Mutating a nanobody against Campylobacterota phosphomannomutase

Target, phosphomannomutase (possibly a single domain of it): MKSFKIKDRIFKLSDIKRFYTAVVIKSGYGDEVTEISFKWFDSEGKGRVEPIGFGIFIITKDEHKYQFLFNTREELDEQMGLIHLEINHP

Starting nanobody, numbered sequentially along the chain: EVQLVESGGGLVQAGDSLRLSCTASGRTFKNIVLAWFRQAPGKEREFVSVISRITLSTDYADSVRGRFSISADSAKNTVYLQMNSLKPEDTAVYYCAVGDYYDIYSPGRRSDYDHWGQGTQVTVSS

Predicted complex (target, then binder):
């Protein structure tokens, strides 16, 4: 069964309900944070909001949510590259 | 930046087949799903098909289900749309797009598509 690893956690492809990337920003209310799309961050949020991190988000079929935050887009891209390689390895 | 290049469009007769290709390059974190859309003159752009780059799940619009097939060649970072039994109503400009969100219940339909190819024309004559 195909799987991939992020940090010290292994995910089976068959267990994934949702998989997405997003930017985490402060919502403007105290310490609250929210997830926004890269499309919104790069267009409407550019110069207006400060990113806390760039993330991979996975929800498994048992409804657990996993979040992996990276300090830079380059770090996120490297992790996504590793995932794609693992998934496509024969 | 993600860059997308479509190819494979052309003029064919009803009943013919065509295979479209979409090669993606650039940042991998935005390439969670790859979808094909089409737009006929005077109509809104409509969803055709999607493949998840993570789970390899696929989905199709009802109008093409059973006739079109989407597949991926990850070694070439290329996604194909095999279009069989083409009809005049399939005439449109076909666009590929990449999105950042996969959901098993609505693959790619809830994704933001912020990078689009320039499109390739498919014309099906009777």
């Amino acid at each position: 069964m195909k799987s991939f690893k992020i940090k010290d956690r292994i995910f089976k492809l068959s267990d994934i309900k949702r998989f997405y990337t997003a930017v985490v920003i402060k919502s403007g209310y105290g310490d609250e944070v929210t997830e926004i799309s890269f499309k919104w961050f790069d267009s409407e949020g550019k110069g207006r909001v400060e990113p806390i991190g760039f993330g991979i988000f996975i929800i498994t079929k048992d409804e657990h949510k996993y979040q992996f935050l990276f300090n830079t887009r380059e770090e996120l891209d490297e992790q996504m590259g590793l995932i794609h390689l693992e998934i496509n390895h024969p | 930046e993600v860059q997308l290049v479509e190819s494979g469009g052309g003029l064919v007769q009803a009943g013919d087949s065509l295979r479209l290709s979409c090669t993606a390059s650039g940042r991998t974190f935005k390439n969670i799903v790859l979808a094909w859309f089409r737009q006929a003159p005077g109509k809104e752009r409509e969803f055709v098909s999607v493949i998840s780059r993570i789970t390899l799940s696929t989905d199709y619009a009802d109008s093409v289900r059973g006739r079109f097939s989407i597949s991926a060649d990850s070694a070439k970072n290329t996604v194909y749309l095999q279009m069989n039994s083409l009809k005049p109503e399939d005439t449109a400009v076909y666009y590929c797009a990449v999105g950042d969100y996969y959901d098993i219940y609505s693959p790619g339909r809830r994704s933001d598509y912020d990078h689009w190819g320039q499109g390739t024309q498919v014309t099906v004559s009777s």

The structures and binding effects here are computed, so however plausible they look, none is a measurement.

1. N31P, in CDR1, leaves predicted binding about the same. Both asparagine and proline only graze target H84. Nearby, binder T28 and F29 lose hydrogen bonds to target D77 and T21 respectively, while binder I32 gains contact with target Y20. The loop seems to tolerate some adjustment, and the starting design remains the current lead.

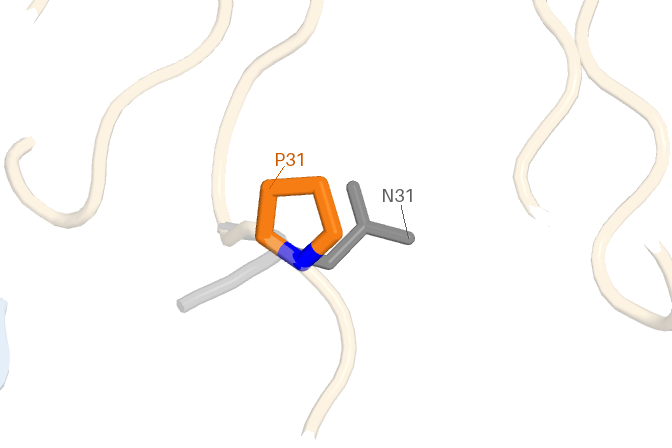
N31P, with the old side chain in gray and the new one in orange; target residues, blue in the close-ups, are too distant to appear here. These views use one predicted model apiece and draw its polar contacts as dashes; some don't hold up in repeat predictions, and the text doesn't count them.

2. Y105D, in CDR3, is predicted to boost binding and becomes the current lead. Tyrosine rests against target K17, whereas aspartate hardly reaches it, so direct contact doesn't explain the gain. An acidic side chain may simply suit the positive charge around target K17 and R18.

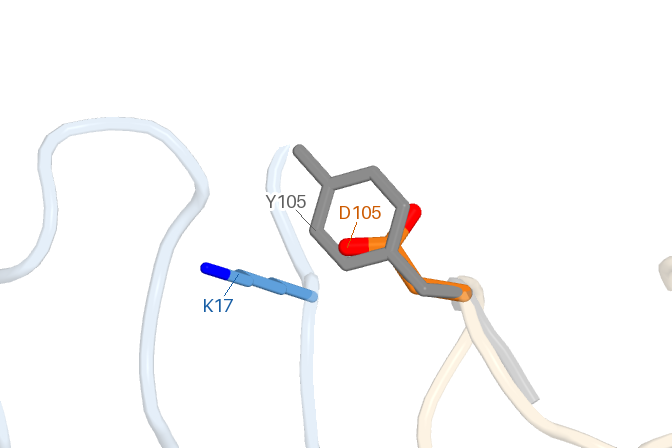
Y105D with target K17.

3. I104E makes no appreciable difference to the modelled interaction. Glutamate keeps isoleucine's backbone hydrogen bond and packing with target K17, and adds a salt bridge to target K61. An exposed ion pair often earns little, because both charges must give up some water to form it. The current lead keeps I104.

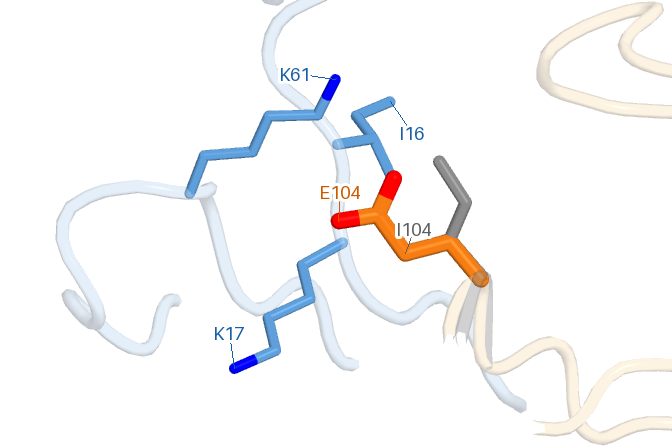
I104E with target I16, K17 and K61.

4. With Y102G, the mutant ranks far lower. This CDR3 tyrosine shares a backbone hydrogen bond with target F19, and with glycine the binder has no reliably predicted placement. Glycine can make the same bond in principle, so the tyrosine side chain probably helps hold the loop in a shape that pairs with the target strand.

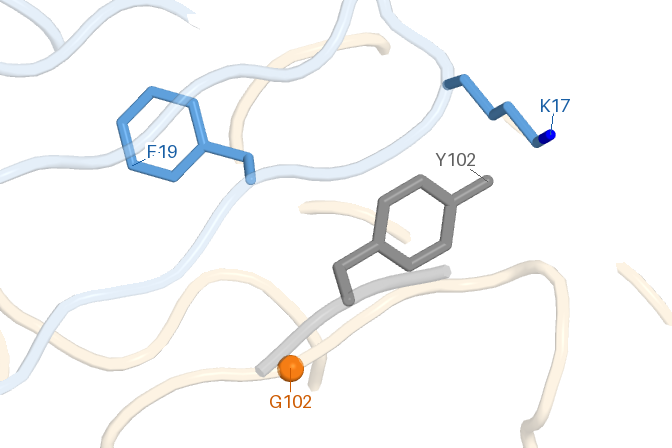
Y102G laid onto the earlier design's pose, with target K17 and F19.

5. Y102N is predicted to diminish binding sharply. Again the binder's position becomes uncertain, so the backbone bond to target F19 can no longer be counted on. Asparagine is less flexible than glycine, which suggests that flexibility is not the whole problem and that tyrosine's bulk or aromatic ring matters.

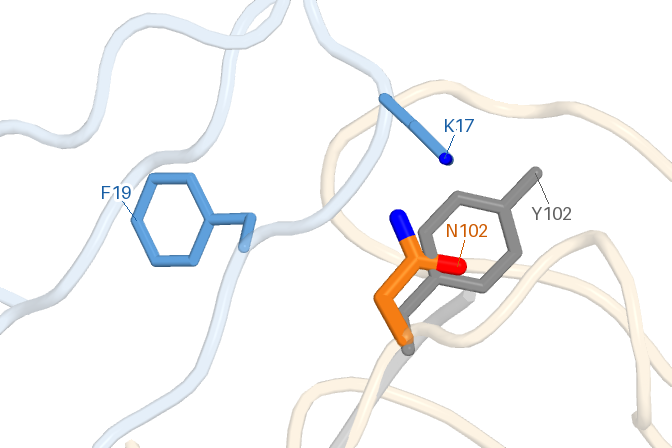
Y102N with target K17 and F19.

6. N31Y ranks level with the current lead and is not kept. The ring, like asparagine, only brushes target H84. Binder T28 loses its hydrogen bonds to target D77, while binder R27 gains a salt bridge to that residue, and binder R53 and I54 settle against target H84 and I87 respectively. These exchanges may roughly cancel.

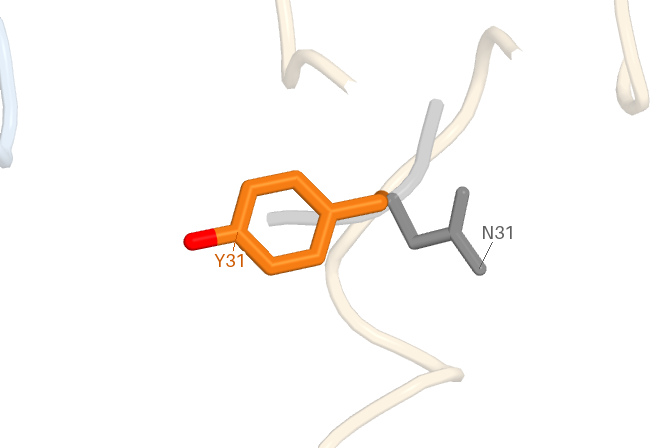
N31Y, with no target residue near enough to draw.

7. For R53P, in CDR2, the modelled interaction gets much weaker. Proline sits against target H84, where arginine only skims H84 and I87, and binder I54 gains contact with target M80, I83 and H84. However, binder R27 loses its salt bridge to target E74, and binder T28 loses hydrogen bonds to target D77. Proline restricts the backbone and may distort CDR2 at a cost that the added packing cannot repay.

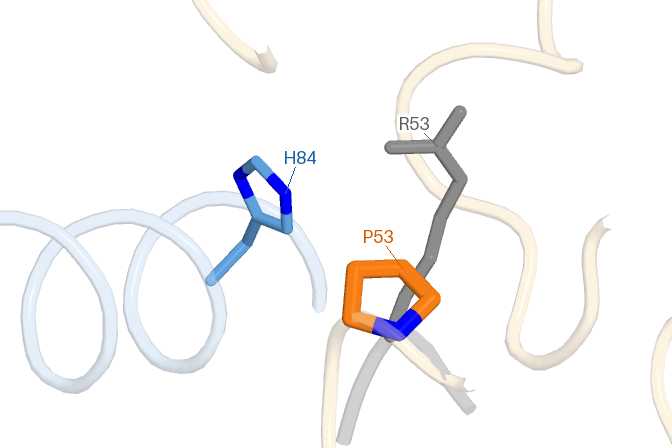
R53P with target H84.

8. T28L, in CDR1, ranks lower than the current lead. Threonine hydrogen-bonds to target D77 and lies against target H84, while leucine loses those bonds and only grazes the histidine. Its neighbors shift too: binder R27 switches from target E74 to D77, and binder F29 trades its hold on target T21 for a backbone bond to H84. A bulky nonpolar residue may fit poorly beside D77. The lost threonine bonds are unlikely to be the whole reason, since N31Y sheds them without penalty.

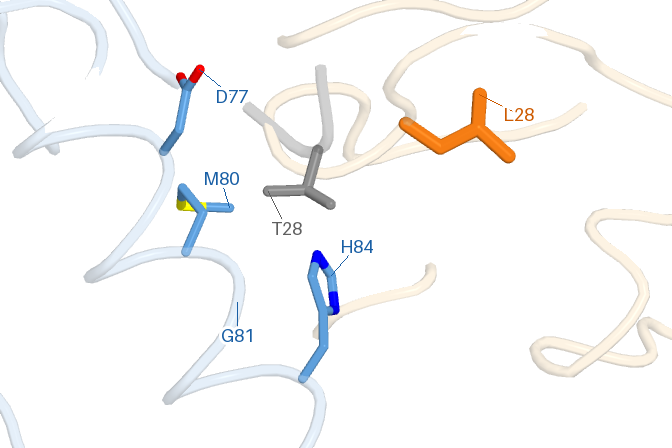
T28L with target D77, M80, G81 and H84.

9. F29N, in CDR1, makes the modelled interaction stronger, and the current lead now carries it along with Y105D. Phenylalanine lies among target T21, F38, R73, L76 and D77, with backbone bonds to T21 and D77. Asparagine sits differently, resting against target D77, hydrogen-bonding to that residue's backbone and using its own backbone to bond with target H84.

Binder T28 gives up its bonds to target D77, but binder R27 gains a salt bridge there, binder K30 meets target T21, and binder R53 meets target H84. The benefit probably comes from this rearrangement as a whole, with a small polar residue anchoring the loop to the target helix.

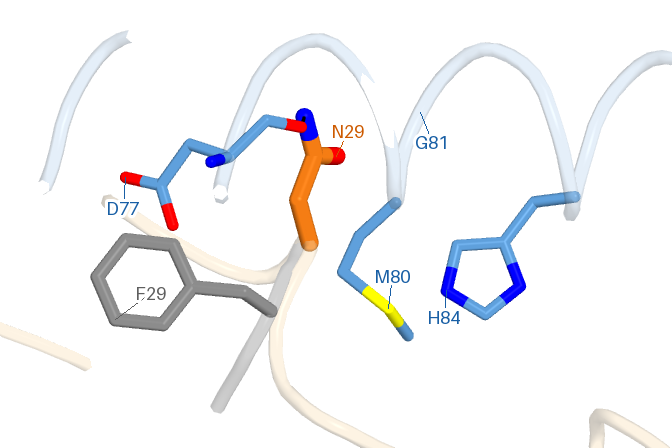
F29N with the old binder laid onto the new pose, showing target D77, M80, G81 and H84.

10. I32V, also in CDR1, has no clear effect on predicted binding and is not adopted. Isoleucine touches target F19, Y20 and M80, while the shorter valine reaches only F19. Binder K30 gains a backbone bond to target T21, and binder D100 and S74 lose hydrogen bonds to target T21 and N88 respectively. A smaller hydrophobic residue seems sufficient here.

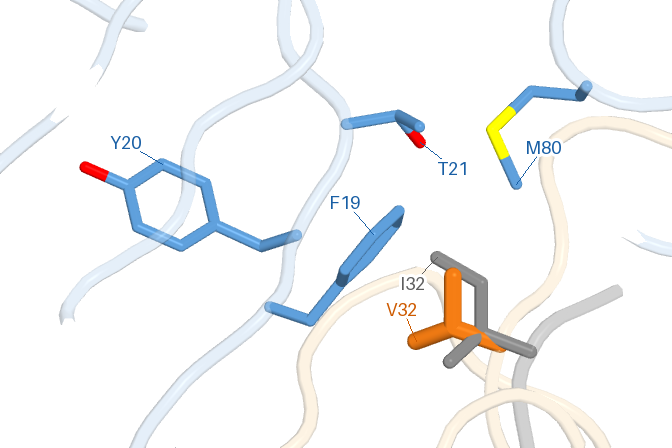
I32V with target F19, Y20, T21 and M80.

11. D103A, in CDR3, ranks far below the current lead. Alanine still touches target R18 but cannot make aspartate's salt bridge with it. Binder D105 forms a bridge to R18 instead, without rescuing the mutant. The likely lesson is that the placement of the negative charge matters as well as its presence.

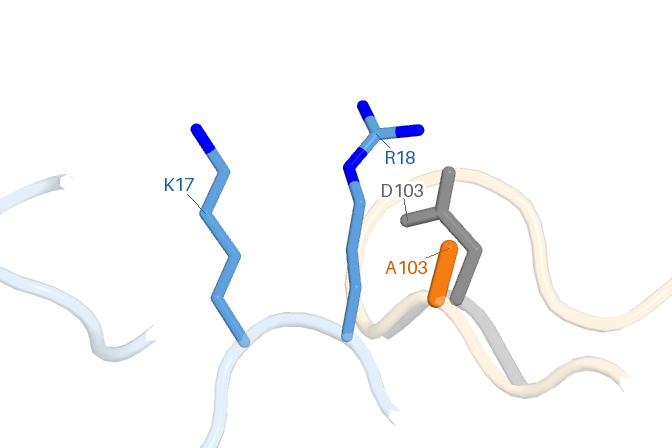
D103A with target K17 and R18.

12. Y101W, in CDR3, is predicted to diminish binding greatly. Both rings lie against target R18 and Y20, so the position's own partners don't explain the drop. Elsewhere, binder I32 loses contact with target Y20, binder D100 loses a hydrogen bond to target T21, and binder D114 leaves target K39. The larger ring may push the surrounding interface out of alignment.

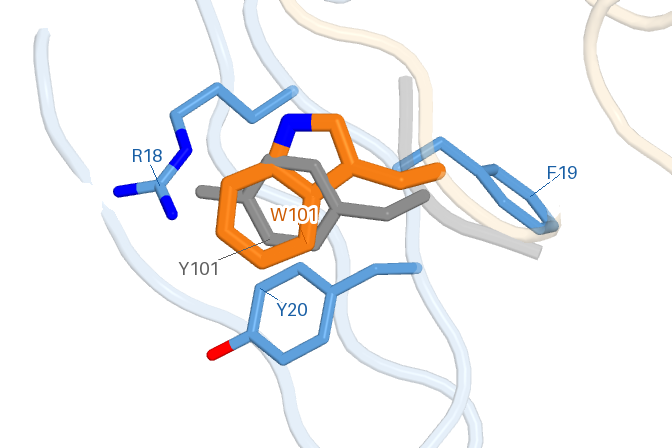
Y101W with target R18, F19 and Y20.

13. With R27N, in CDR1, predicted binding holds steady. A hydrogen bond to target D77 replaces arginine's salt bridge, suggesting that a neutral polar partner serves about as well as a charged one. R27 stays in the current lead.

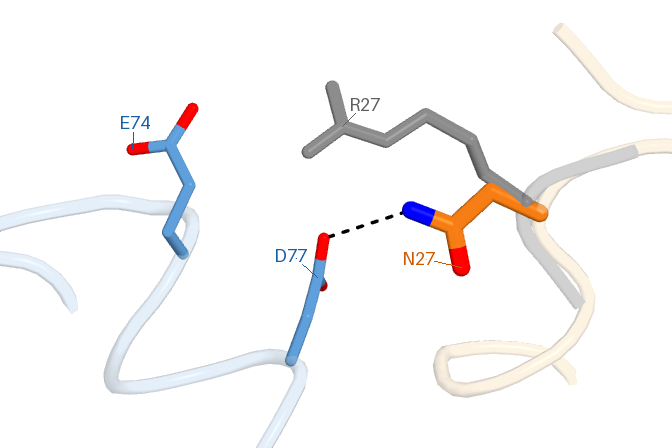
R27N with target E74 and D77.

14. Y102S makes the modelled interaction far weaker. Tyrosine's backbone bond to target F19 disappears, and serine finds no lasting partner. Binder D100 also loses its hydrogen bonds to target T21, and binder N29 no longer rests against target D77. Together with glycine and asparagine, this suggests that small residues at 102 cannot support CDR3's pairing with the target strand, even when they offer a hydroxyl.

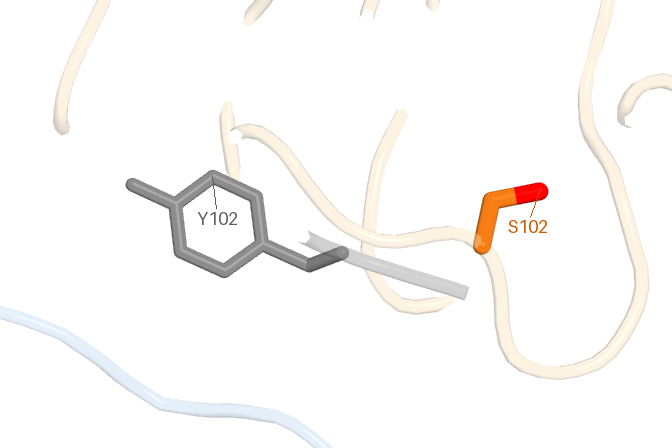
Y102S with the old binder laid onto the new pose and no target residue close enough to draw.

15. N29L ranks lower, so asparagine stays. Leucine keeps the backbone bond to target H84 but loses both the hydrogen bond and the packing with target D77, and binder K30 comes away from target T21. As asparagine outranks both phenylalanine and leucine, its polar amide probably suits this spot better than a hydrophobic group does.

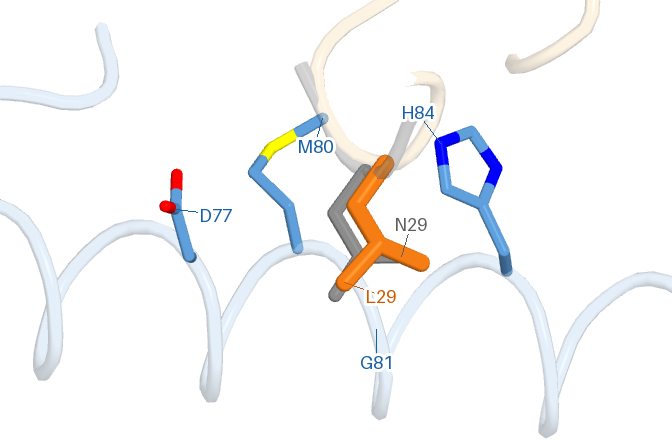
N29L with target D77, M80, G81 and H84.

16. D105G is predicted to diminish binding substantially. Aspartate only grazes target K17 and glycine makes no persistent contact, a difference too small to explain the result. Glycine may loosen CDR3 as well as remove a helpful charge. That would fit the order at this position, with aspartate above tyrosine and glycine costing heavily.

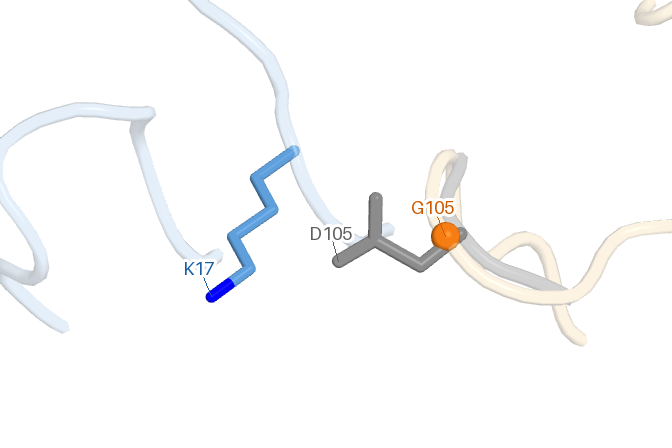
D105G with target K17.

The best design overall carries F29N and Y105D. It ranks far higher than the starting nanobody, and its interface is predicted with confidence.

Final sequence: EVQLVESGGGLVQAGDSLRLSCTASGRTNKNIVLAWFRQAPGKEREFVSVISRITLSTDYADSVRGRFSISADSAKNTVYLQMNSLKPEDTAVYYCAVGDYYDIDSPGRRSDYDHWGQGTQVTVSS

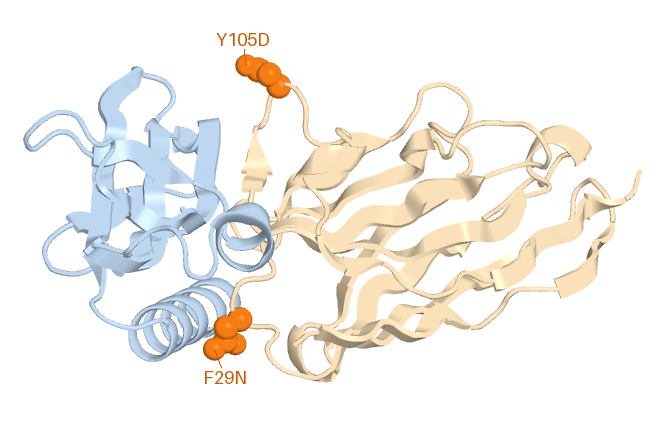
The final complex, with the target in pale blue, the binder in pale orange and the mutated side chains as orange spheres.

What the predictions favor against this target is, above all, a CDR3 that runs along target residues 17 to 21. Binder D100, Y102 and I104 make backbone bonds to target T21, F19 and K17 respectively. That stretch does best with tyrosine at binder positions 101 and 102, aspartate at 103 to pair with target R18, and aspartate at 105.

At the target helix bearing D77 and H84, the predictions favor polar CDR1 residues: asparagine at binder position 29, threonine over leucine at 28, and arginine or asparagine at 27. Binder I32, I54 and L56 supply hydrophobic contact around target F19, M80 and I87, although of these only position 32 is tested, and it also accepts valine.

Binder positions 31 and 104 tolerate the substitutions tried. The changes to avoid, on these predictions, are small residues at 102, tryptophan at 101, loss of the acid at 103, glycine at 105, proline at 53, and bulky hydrophobic side chains at 28 or 29.